This site on a secreted protein from Halobacteria poses a problem of mixed chemistry: greasy side chains lie close beside acidic ones. A binder has to cover the first kind without stripping water from the second and leaving its charges unpartnered. Here the binder is an antibody Fv. Every structure and every verdict on binding comes from computation, and none from measurement.

Target: MKRRNVLRVIGSTVAASLAGCTDASNSNAQSGSGVNIKTTKSVLEKYQSSQKALDDGYQNLDVCIDKLGKPFVNPEFTELSYDQPQVLFYQKTTSGELELAGAEWFVPAESTDEPPELFGEEDRMTLKGPMEGHYPDQPRHYGLHGWLFSENPNGQFAKFNPNITC

Starting design: VH: QVQLVQSGAEVKKPGASVKVSCKASGYTSSMYVIHWVRQAPGQGLEWMGEIINFFDATNYNEKFNTRVTMTRDTSTSTVYMELSSLRSEDTAVYYCVLRDLLSQDTLIDYWGQGTTVTVSS VL: DIQLTQSPSFLSASVGDRVTITCSASTSIESVEWYQQKPGKAPKLLIYTTSKLQSGVPSRFSGSGSGTEFTLTISSLQPEDFATYYCHQRDGKTYTFGQGTKLEIK

Predicted starting complex, target first:
Amino acid sequence: MKRRNVLRVIGSTVAASLAGCTDASNSNAQSGSGVNIKTTKSVLEKYQSSQKALDDGYQNLDVCIDKLGKPFVNPEFTELSYDQPQVLFYQKTTSGELELAGAEWFVPAESTDEPPELFGEEDRMTLKGPMEGHYPDQPRHYGLHGWLFSENPNGQFAKFNPNITC
Amino acid sequence: QVQLVQSGAEVKKPGASVKVSCKASGYTSSMYVIHWVRQAPGQGLEWMGEIINFFDATNYNEKFNTRVTMTRDTSTSTVYMELSSLRSEDTAVYYCVLRDLLSQDTLIDYWGQGTTVTVSS
Amino acid sequence: DIQLTQSPSFLSASVGDRVTITCSASTSIESVEWYQQKPGKAPKLLIYTTSKLQSGVPSRFSGSGSGTEFTLTISSLQPEDFATYYCHQRDGKTYTFGQGTKLEIK
């Protein structure tokens, strides 16, 4: 029997003591359902270095897609986790360096009975789908784009960011 | 093994459109790109664009100024390239090319047999 | 677009000769690929990432370069090497080929 993998965020909207109540200490849970966007950005900041992404098993796909950028994919990340997006999107600068712009999370639809969620109660985002596979034998899946490191006039979680150019 | 089989030769008049198919078989990778390269008689190679299956995205050579459209049918592993408002200078052999994006240690680069498109008045 | 200019456009050589073909890019790029094409056939990839030989390509083929200048070298020309050679870049938004170098038997 397949286990349901529903990432519902039980918010860390902790009844706060003063001064420290909004910091990551109360939202520092390691589960993907409890981790807000601010903490997620902090954890993924290491990938401003594309070499760190390569060291962690991401592979440069050697393409650039207008409004998405240069994707690096980690095929070993088969489950939904806030700190393990399956795709990192980079913007190539005029100097030829790569700057992290966003990420994509996805999970097979067969692994869940309901659309999965990320980022905790306050930041909750439901993954989009289920959508058809894009290649033979790819299962239906849920996905979410997050432009956590760039401005997106279409919204932080829109599929495309028109500010990203090749 | 991997095969890319393209549709047969086409003869067209200026102003018409042509749609060339490219069917991939023997290939089941999680990610790949189909791109199109053409070659006019006695001339070099010209990249036309690509369709990136995983991201459901396309990149086109702007030289064609929206005359080119690439589409896919994943259920049949077929990609289509349509070129509209044909001109005599569009006479060429059109190749589809499969590249496997995840094979960084071994580059996959397979070419179809080519489709001759002749545009004459 | 990134233009690639090959030199020479035509080359006449004998079996056993050492041949060098140059590819100059209009701006700095990370790498080039080299293709071989025989008449009536699709191009065949020889070298990718500037210097990596594709599977099944003889070791007499080598590639080098960086920035704007890249070379393909054939150390000892064989009868099957008479063909047209193209450099190719995928660094820009539009991928481009050099104009080609036709290598003919002297």
């Amino acid at each position: 029997m397949k286990r349901r993998n529903v990432l519902r965020v039980i918010g860390s909207t902790v009844a706060a003591s003063l001064a420290g109540c909004t910091d990551a200490s109360n939202s520092n849970a390691q589960s993907g359902s409890g981790v807000n966007i601010k903490t997620t950005k902090s954890v993924l900041e290491k990938y401003q270095s594309s070499q760190k992404a390569l060291d962690d098993g991401y592979q440069n796909l050697d393409v650039c897609i207008d409004k998405l950028g240069k994707p690096f994919v980690n095929p070993e990340f088969t489950e939904l986790s806030y700190d393990q997006p399956q795709v990192l999107f980079y913007q190539k600068t005029t100097s030829g360096e790569l700057e992290l712009a966003g990420a994509e999370w996805f999970v097979p639809a067969e692994s869940t009975d309901e659309p999965p969620e990320l980022f905790g109660e306050e930041d909750r985002m439901t993954l989009k789908g289920p959508m058809e596979g894009h290649y033979p034998d790819q299962p239906r899946h849920y996905g979410l784009h997050g432009w956590l490191f760039s401005e997106n006039p279409n919204g932080q979680f829109a599929k495309f960011n028109p500010n990203i150019t090749c | 093994q991997v095969q890319l089989v393209q549709s047969g030769a086409e003869v067209k008049k200026p102003g018409a459109s042509v749609k060339v198919s490219c069917k991939a078989s023997g290939y089941t990778s999680s990610m790949y790109v189909i791109h199109w390269v053409r070659q006019a008689p006695g001339q070099g190679l010209e990249w036309m664009g690509e369709i990136i299956n995983f991201f459901d995205a396309t990149n086109y050579n702007e030289k064609f100024n929206t005359r080119v459209t690439m589409t896919r049918d994943t259920s049949t592993s077929t990609v289509y390239m349509e070129l509209s408002s044909l001109r005599s200078e569009d006479t060429a052999v059109y190749y589809c090319v499969l590249r496997d994006l995840l094979s960084q240690d071994t580059l996959i680069d397979y070419w179809g047999q080519g489709t001759t498109v002749t545009v004459s008045s | 677009d990134i233009q690639l200019t090959q030199s020479p456009s035509f080359l006449s050589a004998s079996v056993g000769d050492r041949v060098t073909i140059t590819c100059s890019a209009s701006t700095s790029i990370e790498s080039v690929e080299w293709y071989q094409q025989k008449p009536g056939k699709a191009p065949k990839l020889l070298i990718y990432t500037t210097s990596k030989l594709q599977s099944g390509v003889p070791s007499r083929f080598s590639g080098s370069g960086s920035g704007t200048e890249f070379t393909l070298t054939i150390s000892s020309l064989q009868p099957e090497d008479f063909a047209t050679y193209y450099c190719h870049q995928r660094d820009g938004k539009t991928y481009t080929f050099g104009q080609g170098t036709k290598l003919e038997i002297k």

H: and L: mark the antibody's heavy and light chains, and residues without a prefix belong to the target. Numbering is sequential along each chain. Each round mutates the parent, the best design so far.

## Round 1: CDR-H2 and CDR-L1

Should H:Thr58→Ile with L:Ser31→Tyr be considered a downgrade from the starting design?

Prediction: No, an upgrade, and the pair enters the parent. L:Ser31 has no steady contact, whereas the longer tyrosine hydrogen-bonds to Asp62. The pose shifts, and H:Arg99 gains a salt bridge to Asp62 while L:Arg90 bonds to its backbone. H:58 makes no lasting contact in either form. Better pairing of Asp62 is the likely benefit, though neither mutation is tested alone.

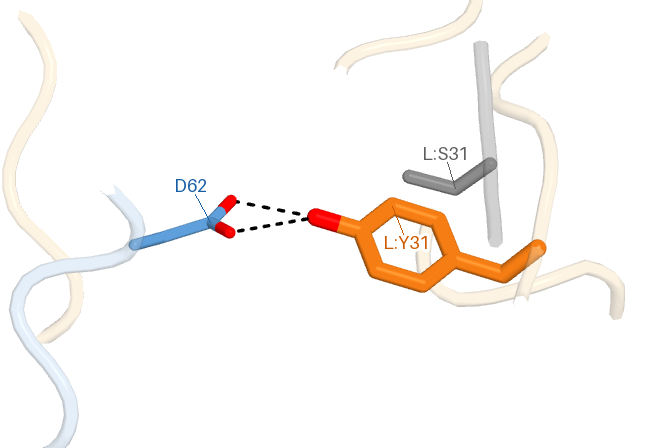
L:Ser31→Tyr beside Asp62, with the old side chain gray, the new one orange and target residues blue, as in all the close-ups. Dashes in these pictures mark polar contacts in a single prediction; some don't hold up in repeat predictions, and the text doesn't count them.

## Round 2: CDR-H2 and CDR-L3

Is H:Asn59→Phe with L:Tyr95→Val a stronger binder, a weaker binder or no change?

Prediction: A much weaker binder, so the parent stays. H:Asn59 hydrogen-bonds to the backbone of Cys64, which a phenylalanine side chain cannot do; the ring rests on Ile65 instead. L:Tyr95 grazes Asp62 and Val63, and valine loses even that. The lost hydrogen bond may matter, but the second mutation and a shifted pose cloud the cause.

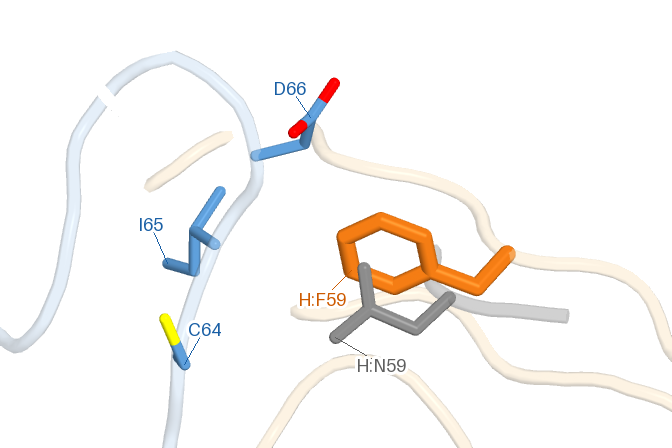
H:Asn59→Phe with Cys64, Ile65 and Asp66.

## Round 3: CDR-H1 and CDR-H2

With H:Ser30→Thr and H:Phe55→Val, does the antibody still hold the target as well as before?

Prediction: No, it holds far less well, and both are dropped. H:Phe55 fills a hydrophobic patch formed by Leu61, Ile65, Pro71, Val87 and Phe89. The small valine reaches only Ile65 and Pro71. Threonine at H:30 lies against Tyr135 just as serine does, so the underfilled patch is the likelier cause.

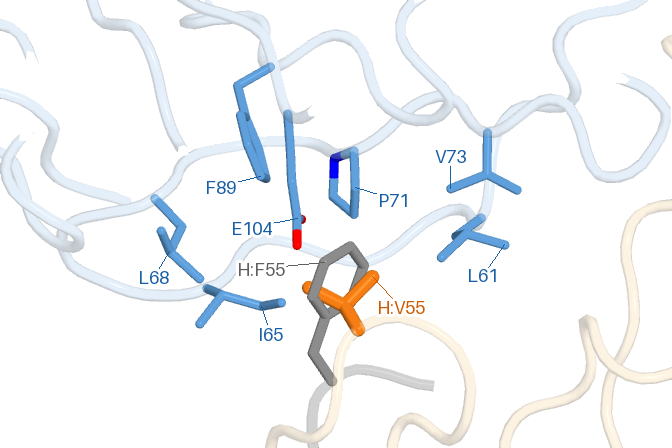
H:Phe55→Val among Leu61, Ile65, Pro71, Phe89 and their neighbors.

## Round 4: CDR-H2 and CDR-H3

Is H:Phe54→Pro with H:Leu101→Gln a step down from the parent?

Prediction: No, essentially a lateral move, and the parent is kept. H:Phe54 sits against Val73, Phe106 and Tyr135, while proline only brushes Leu61, His134 and Tyr135. H:Leu101 rests on Asn60, and glutamine skims Gln59 and Asn60. L:Lys93 picks up Cys166, but the contacts do not really explain why losing the ring costs so little.

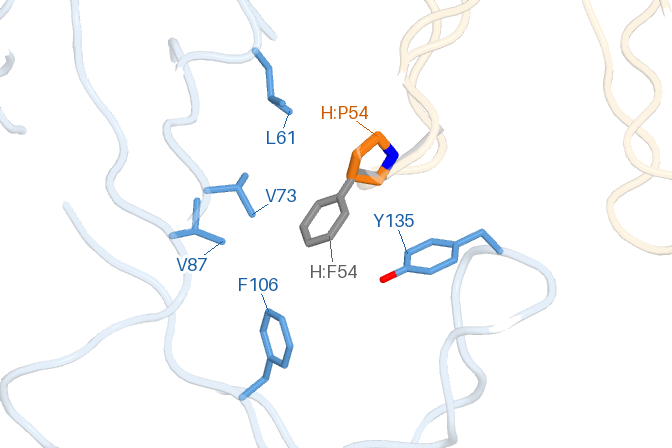
H:Phe54→Pro near Val73, Phe106 and Tyr135.

## Round 5: CDR-H1 and CDR-H3

Which bin suits H:Met31→Leu with H:Asp105→Gln: stronger, weaker or unchanged?

Prediction: Stronger, and both are carried forward. Leucine at H:31 meets the same Gln59, Leu61 and Val73 as methionine. H:105 has no steady contact before or after, and H:Leu102 actually loses a backbone hydrogen bond to Gln59. The contacts leave this gain unexplained. A less flexible side chain, or less negative charge near an acidic target, could contribute.

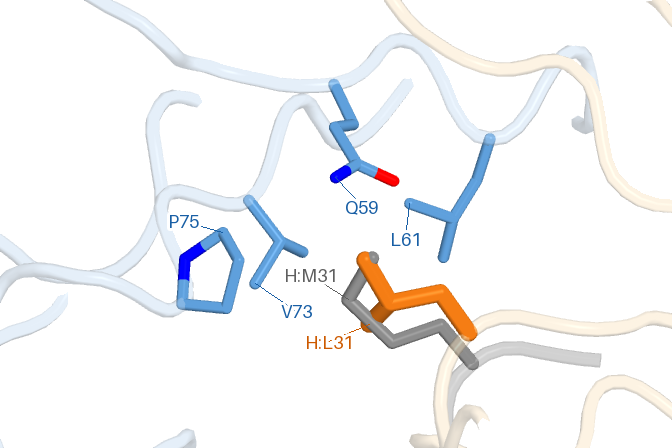
H:Met31→Leu with Gln59, Leu61, Val73 and Pro75.

## Round 6: CDR-L1 and CDR-L3

Does the variant with L:Glu30→Gln and L:Asp91→Tyr keep the parent's grip?

Prediction: No, it holds on less well and is set aside. L:Asp91 forms a salt bridge with Lys92. Tyrosine keeps the backbone hydrogen bond to that lysine and leans on it and Gly96, but offers no charge. Glutamine at L:30 loses touch with Gly96, and the H:Arg99 bridge to Asp62 also goes. The new packing apparently fails to replace the charge pairs.

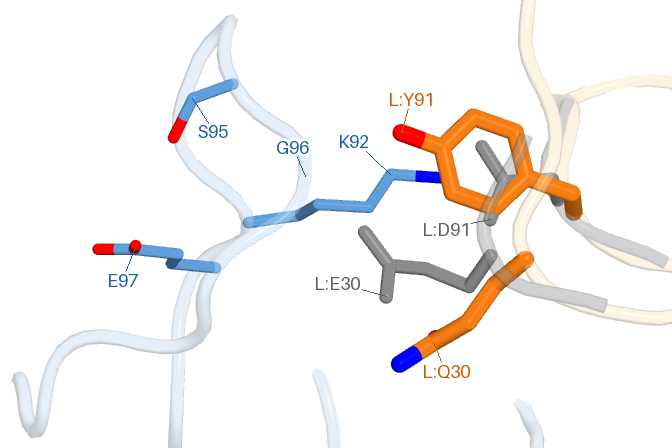
L:Asp91→Tyr and L:Glu30→Gln near Lys92 and Gly96.

## Round 7: CDR-H1 and CDR-H2

Would H:Ser30→Leu with H:Ile52→Met count as a downgrade?

Prediction: Yes, a large one, leaving the parent in place. H:Ile52 covers Val63 and Ile65, but methionine keeps only Ile65. Leucine at H:30 hardly reaches Tyr135, which serine lies against. As the pose moves, H:Val33 also leaves Val63 and H:Phe54 leaves Val73. Either mutation could be unsettling this hydrophobic cover.

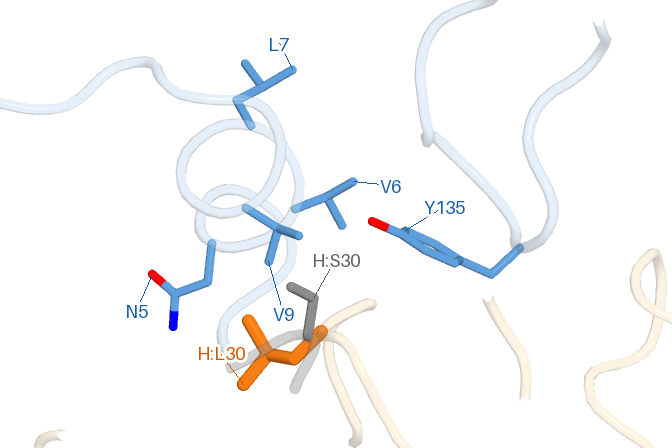
H:Ser30→Leu near Tyr135, Val6 and Leu7.

## Round 8: CDR-H3 and CDR-L3

Sort H:Ser103→Thr with L:Gly92→Tyr: stronger binder, weaker binder or no change?

Prediction: A far weaker binder, which is not kept. Neither original residue has a steady contact, nor does the threonine. The tyrosine adds packing against Cys64, Lys70 and Lys92, yet the pose shifts and H:Leu31, H:Val33 and H:Phe54 let go of Gln59, Val63 and Val73, respectively. A bulky ring in place of glycine may lever the heavy chain out of position.

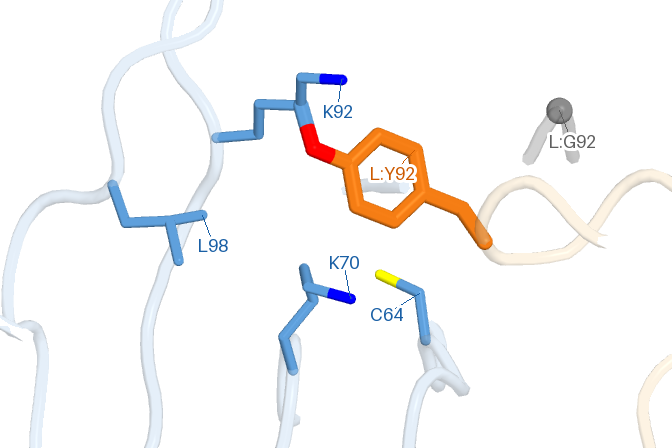
L:Gly92→Tyr with Cys64, Lys70, Lys92 and Leu98, the old binder laid onto the new pose.

## Round 9: CDR-H1

Does H:Ser30→Lys hold onto the target as well as the parent does?

Prediction: No, less well, so serine stays. Lysine keeps the contact with Tyr135 and adds a salt bridge to Asp137, so the contacts alone do not account for the decline. Possibly the bridge fails to repay the cost of ordering a long chain. The threonine and leucine variants also fit a preference for a small residue, though each carried another mutation.

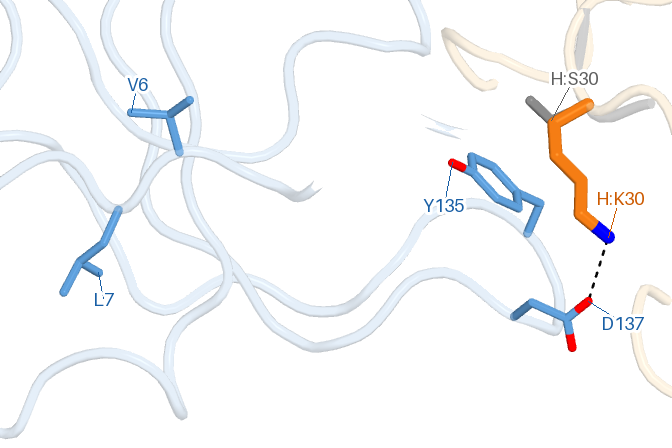
H:Ser30→Lys with Tyr135, Asp137, Val6 and Leu7.

## Round 10: CDR-H2

Should we regard H:Glu50→Leu with H:Phe55→Met as a downgrade?

Prediction: Yes, a steep one, and the parent stands. Leucine at H:50 settles on Val63, which glutamate only grazes. Methionine at H:55, however, keeps just Pro71 and Phe89, giving up Leu61, Ile65, Val73 and Val87. The pose shifts and H:Arg99 loses its bridge to Asp62. Together with round 3, this suggests that the patch wants a broad ring.

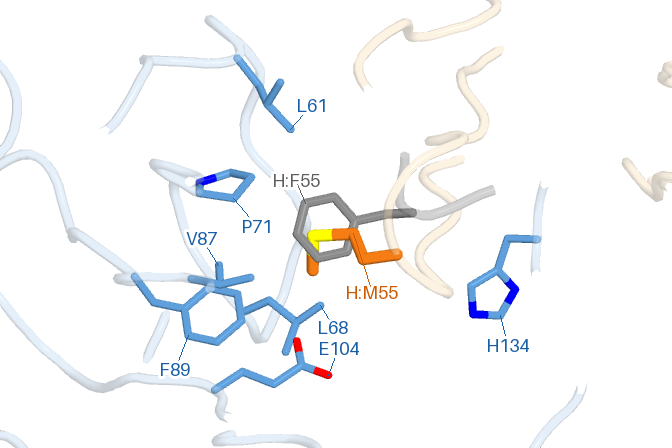
H:Phe55→Met among Leu61, Pro71, Val87, Phe89 and their neighbors.

## Round 11: CDR-H2 and CDR-L1

Where does H:Ile52→Phe with L:Glu30→Ser belong: stronger, weaker or unchanged?

Prediction: Essentially unchanged, and the parent remains. Phenylalanine covers both Val63 and Ile65, as isoleucine does and the methionine of round 7 does not. Serine at L:30 gives up Gly96. In the shifted pose, H:Thr28 gains contact with Tyr135 while H:Leu31 and H:Val33 lose packing, and these changes may roughly cancel.

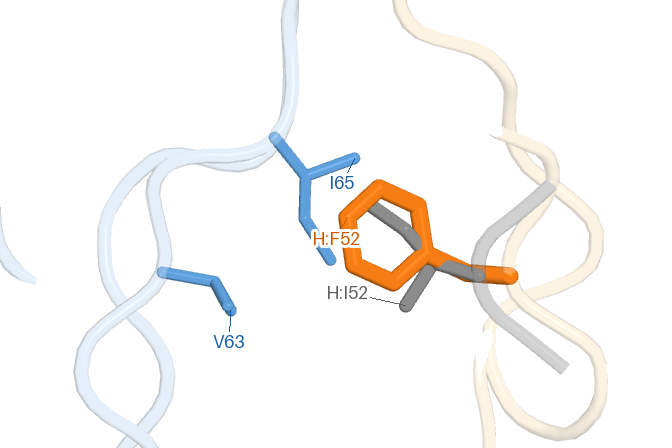
H:Ile52→Phe with Val63 and Ile65, the old binder laid onto the new pose.

## Round 12: CDR-H3

Does the H:Leu101→His variant still hold on as well as before?

Prediction: Yes, and even better, so it becomes the parent. Leucine merely lies against Asn60 and Asp62. Histidine packs against Asp62 and hydrogen-bonds to it, while its backbone bonds to Gln59. The pose adjusts, easing a close like-charge approach between L:Glu33 and Asp62 and pairing L:Lys93 with Asp66. A donor that actually reaches the carboxylate seems to be the advantage; the glutamine of round 4 makes no such bond.

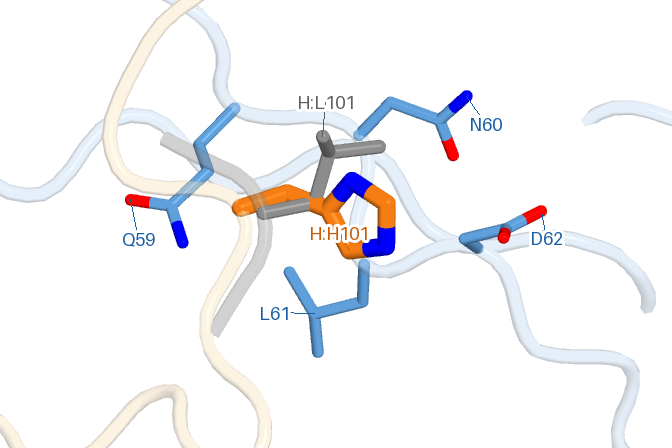
H:Leu101→His with Gln59, Asn60, Leu61 and Asp62, the old binder laid onto the new pose.

## Round 13: CDR-H3 and CDR-L3

Is H:Gln104→Asn with L:Lys93→Pro a downgrade from this parent?

Prediction: No, roughly a sideways move, and it is not adopted. H:Gln104 hydrogen-bonds to Gln51 and rests on Leu54, both in a helix; the shorter asparagine scarcely reaches either. Proline loses the L:Lys93 salt bridge to Asp66 and only brushes Cys166. These contacts look dispensable, or else are offset as the shifted pose brings L:Glu30 onto Gly96 and bonds the L:Asp91 backbone to Lys92.

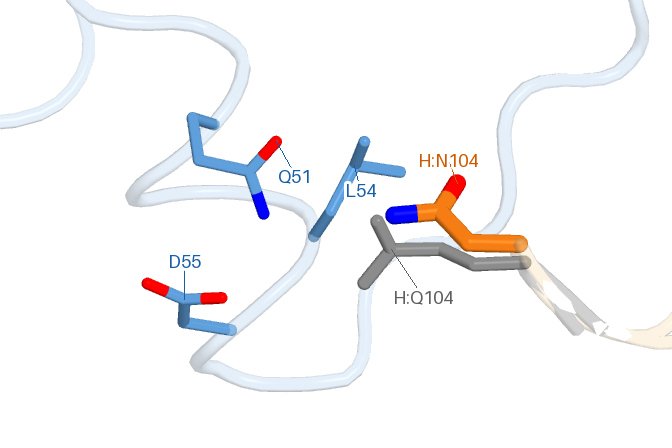
H:Gln104→Asn with Gln51, Leu54 and Asp55.

## Round 14: CDR-H2

Does H:Phe55→Tyr sort as a stronger binder, a weaker binder or no change?

Prediction: No real change, so phenylalanine stays. Tyrosine keeps Ile65, Pro71 and Phe89, and trades Leu61, Val73 and Val87 for Leu68 and a hydrogen bond to Glu104. The ring probably preserves enough packing, with the nearby acid accommodating its hydroxyl.

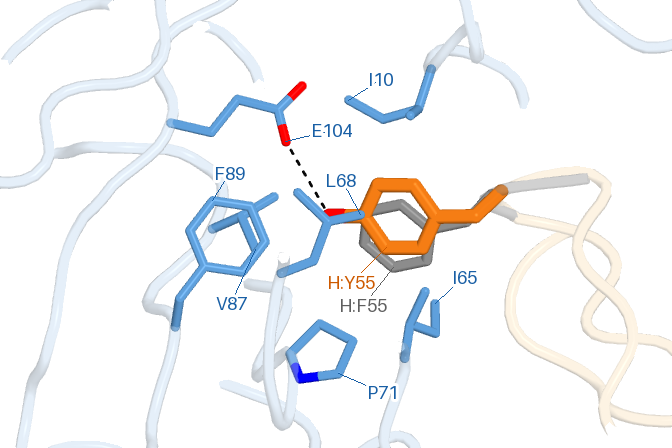
H:Phe55→Tyr with Ile65, Leu68, Pro71, Phe89 and Glu104.

## Round 15: CDR-H2 and CDR-L3

With H:Phe54→Thr and L:Lys93→Phe, is the hold as good as before?

Prediction: No, it is much poorer, and both are discarded. Threonine leaves Val73 and Phe106, merely skimming Leu61, His134 and Tyr135. Phenylalanine at L:93 keeps Cys166 but loses the bridge to Asp66. Similar losses are tolerated with proline in rounds 4 and 13, so neither alone explains the fall. Their combination may, as may the shifted pose, which returns L:Glu33 close to Asp62.

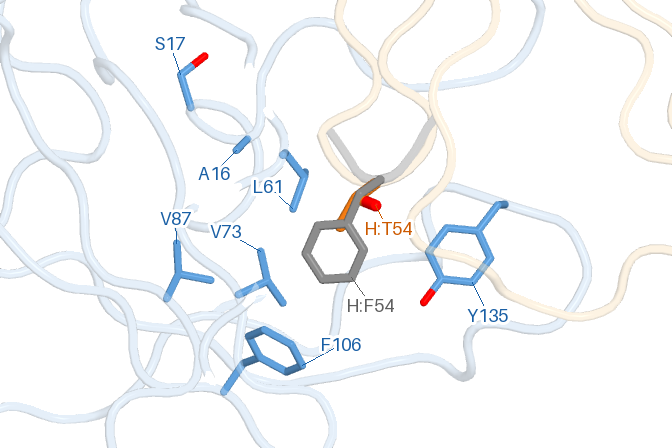
H:Phe54→Thr near Leu61, Val73, Phe106 and Tyr135.

## Round 16: CDR-L3

Should L:Arg90→Lys be considered a downgrade?

Prediction: No, essentially a lateral move, and arginine is retained. Lysine still lies against Asp62 and hydrogen-bonds to its backbone, losing only the packing on Val63. Either long, positive donor appears to serve.

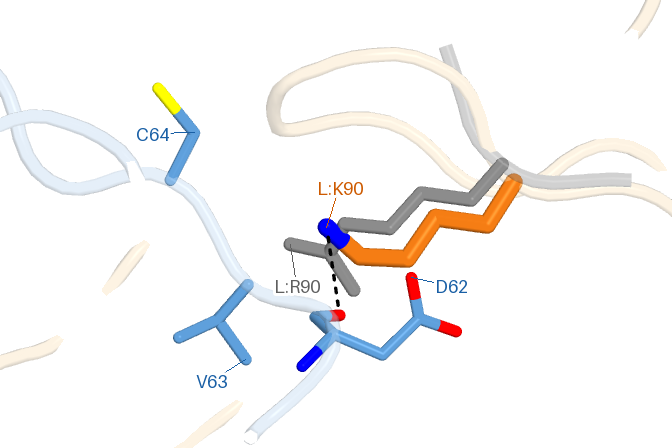
L:Arg90→Lys with Asp62, Val63 and Cys64.

## What this target wants

The best design is the parent from round 12, predicted to bind far better than the start, with a confidently modelled interface. It carries H:Met31→Leu, H:Thr58→Ile, H:Leu101→His, H:Asp105→Gln and L:Ser31→Tyr.

Final design: VH: QVQLVQSGAEVKKPGASVKVSCKASGYTSSLYVIHWVRQAPGQGLEWMGEIINFFDAINYNEKFNTRVTMTRDTSTSTVYMELSSLRSEDTAVYYCVLRDHLSQQTLIDYWGQGTTVTVSS VL: DIQLTQSPSFLSASVGDRVTITCSASTSIEYVEWYQQKPGKAPKLLIYTTSKLQSGVPSRFSGSGSGTEFTLTISSLQPEDFATYYCHQRDGKTYTFGQGTKLEIK

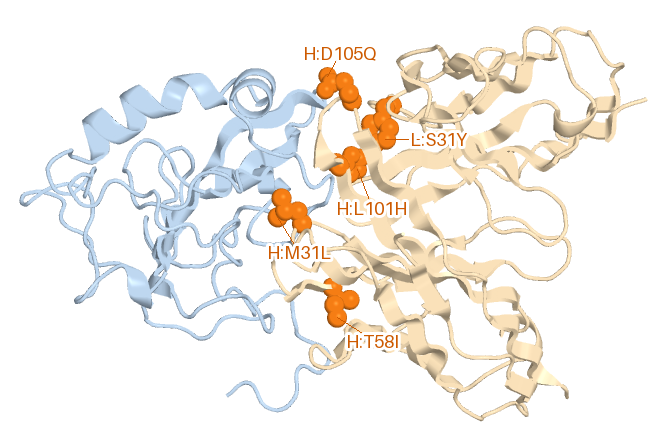
The whole final complex, with the target pale blue, the binder pale orange and side chains that differ from the start as orange spheres.

The predictions favor an aromatic ring at H:55, phenylalanine or tyrosine, in the patch around Ile65, Pro71 and Phe89. Around it they favor hydrophobic cover: isoleucine or phenylalanine at H:52 over Val63 and Ile65, and leucine at H:31 against Val73. Phenylalanine at H:54 is the safer choice, though the evidence is mixed.

At Asp62 they favor hydrogen-bond donors: histidine at H:101 and tyrosine at L:31 for the side chain, and arginine or lysine at L:90 for the backbone. With less certainty, since the mutations came in pairs, they favor keeping H:Asn59 for the Cys64 backbone and L:Asp91 near Lys92.

They disfavor small or flexible replacements at H:55, larger residues at H:30 and probably bulk at L:92 or an acid crowding Asp62. A new contact is no guarantee of predicted gain, especially when it disturbs the packing already in place.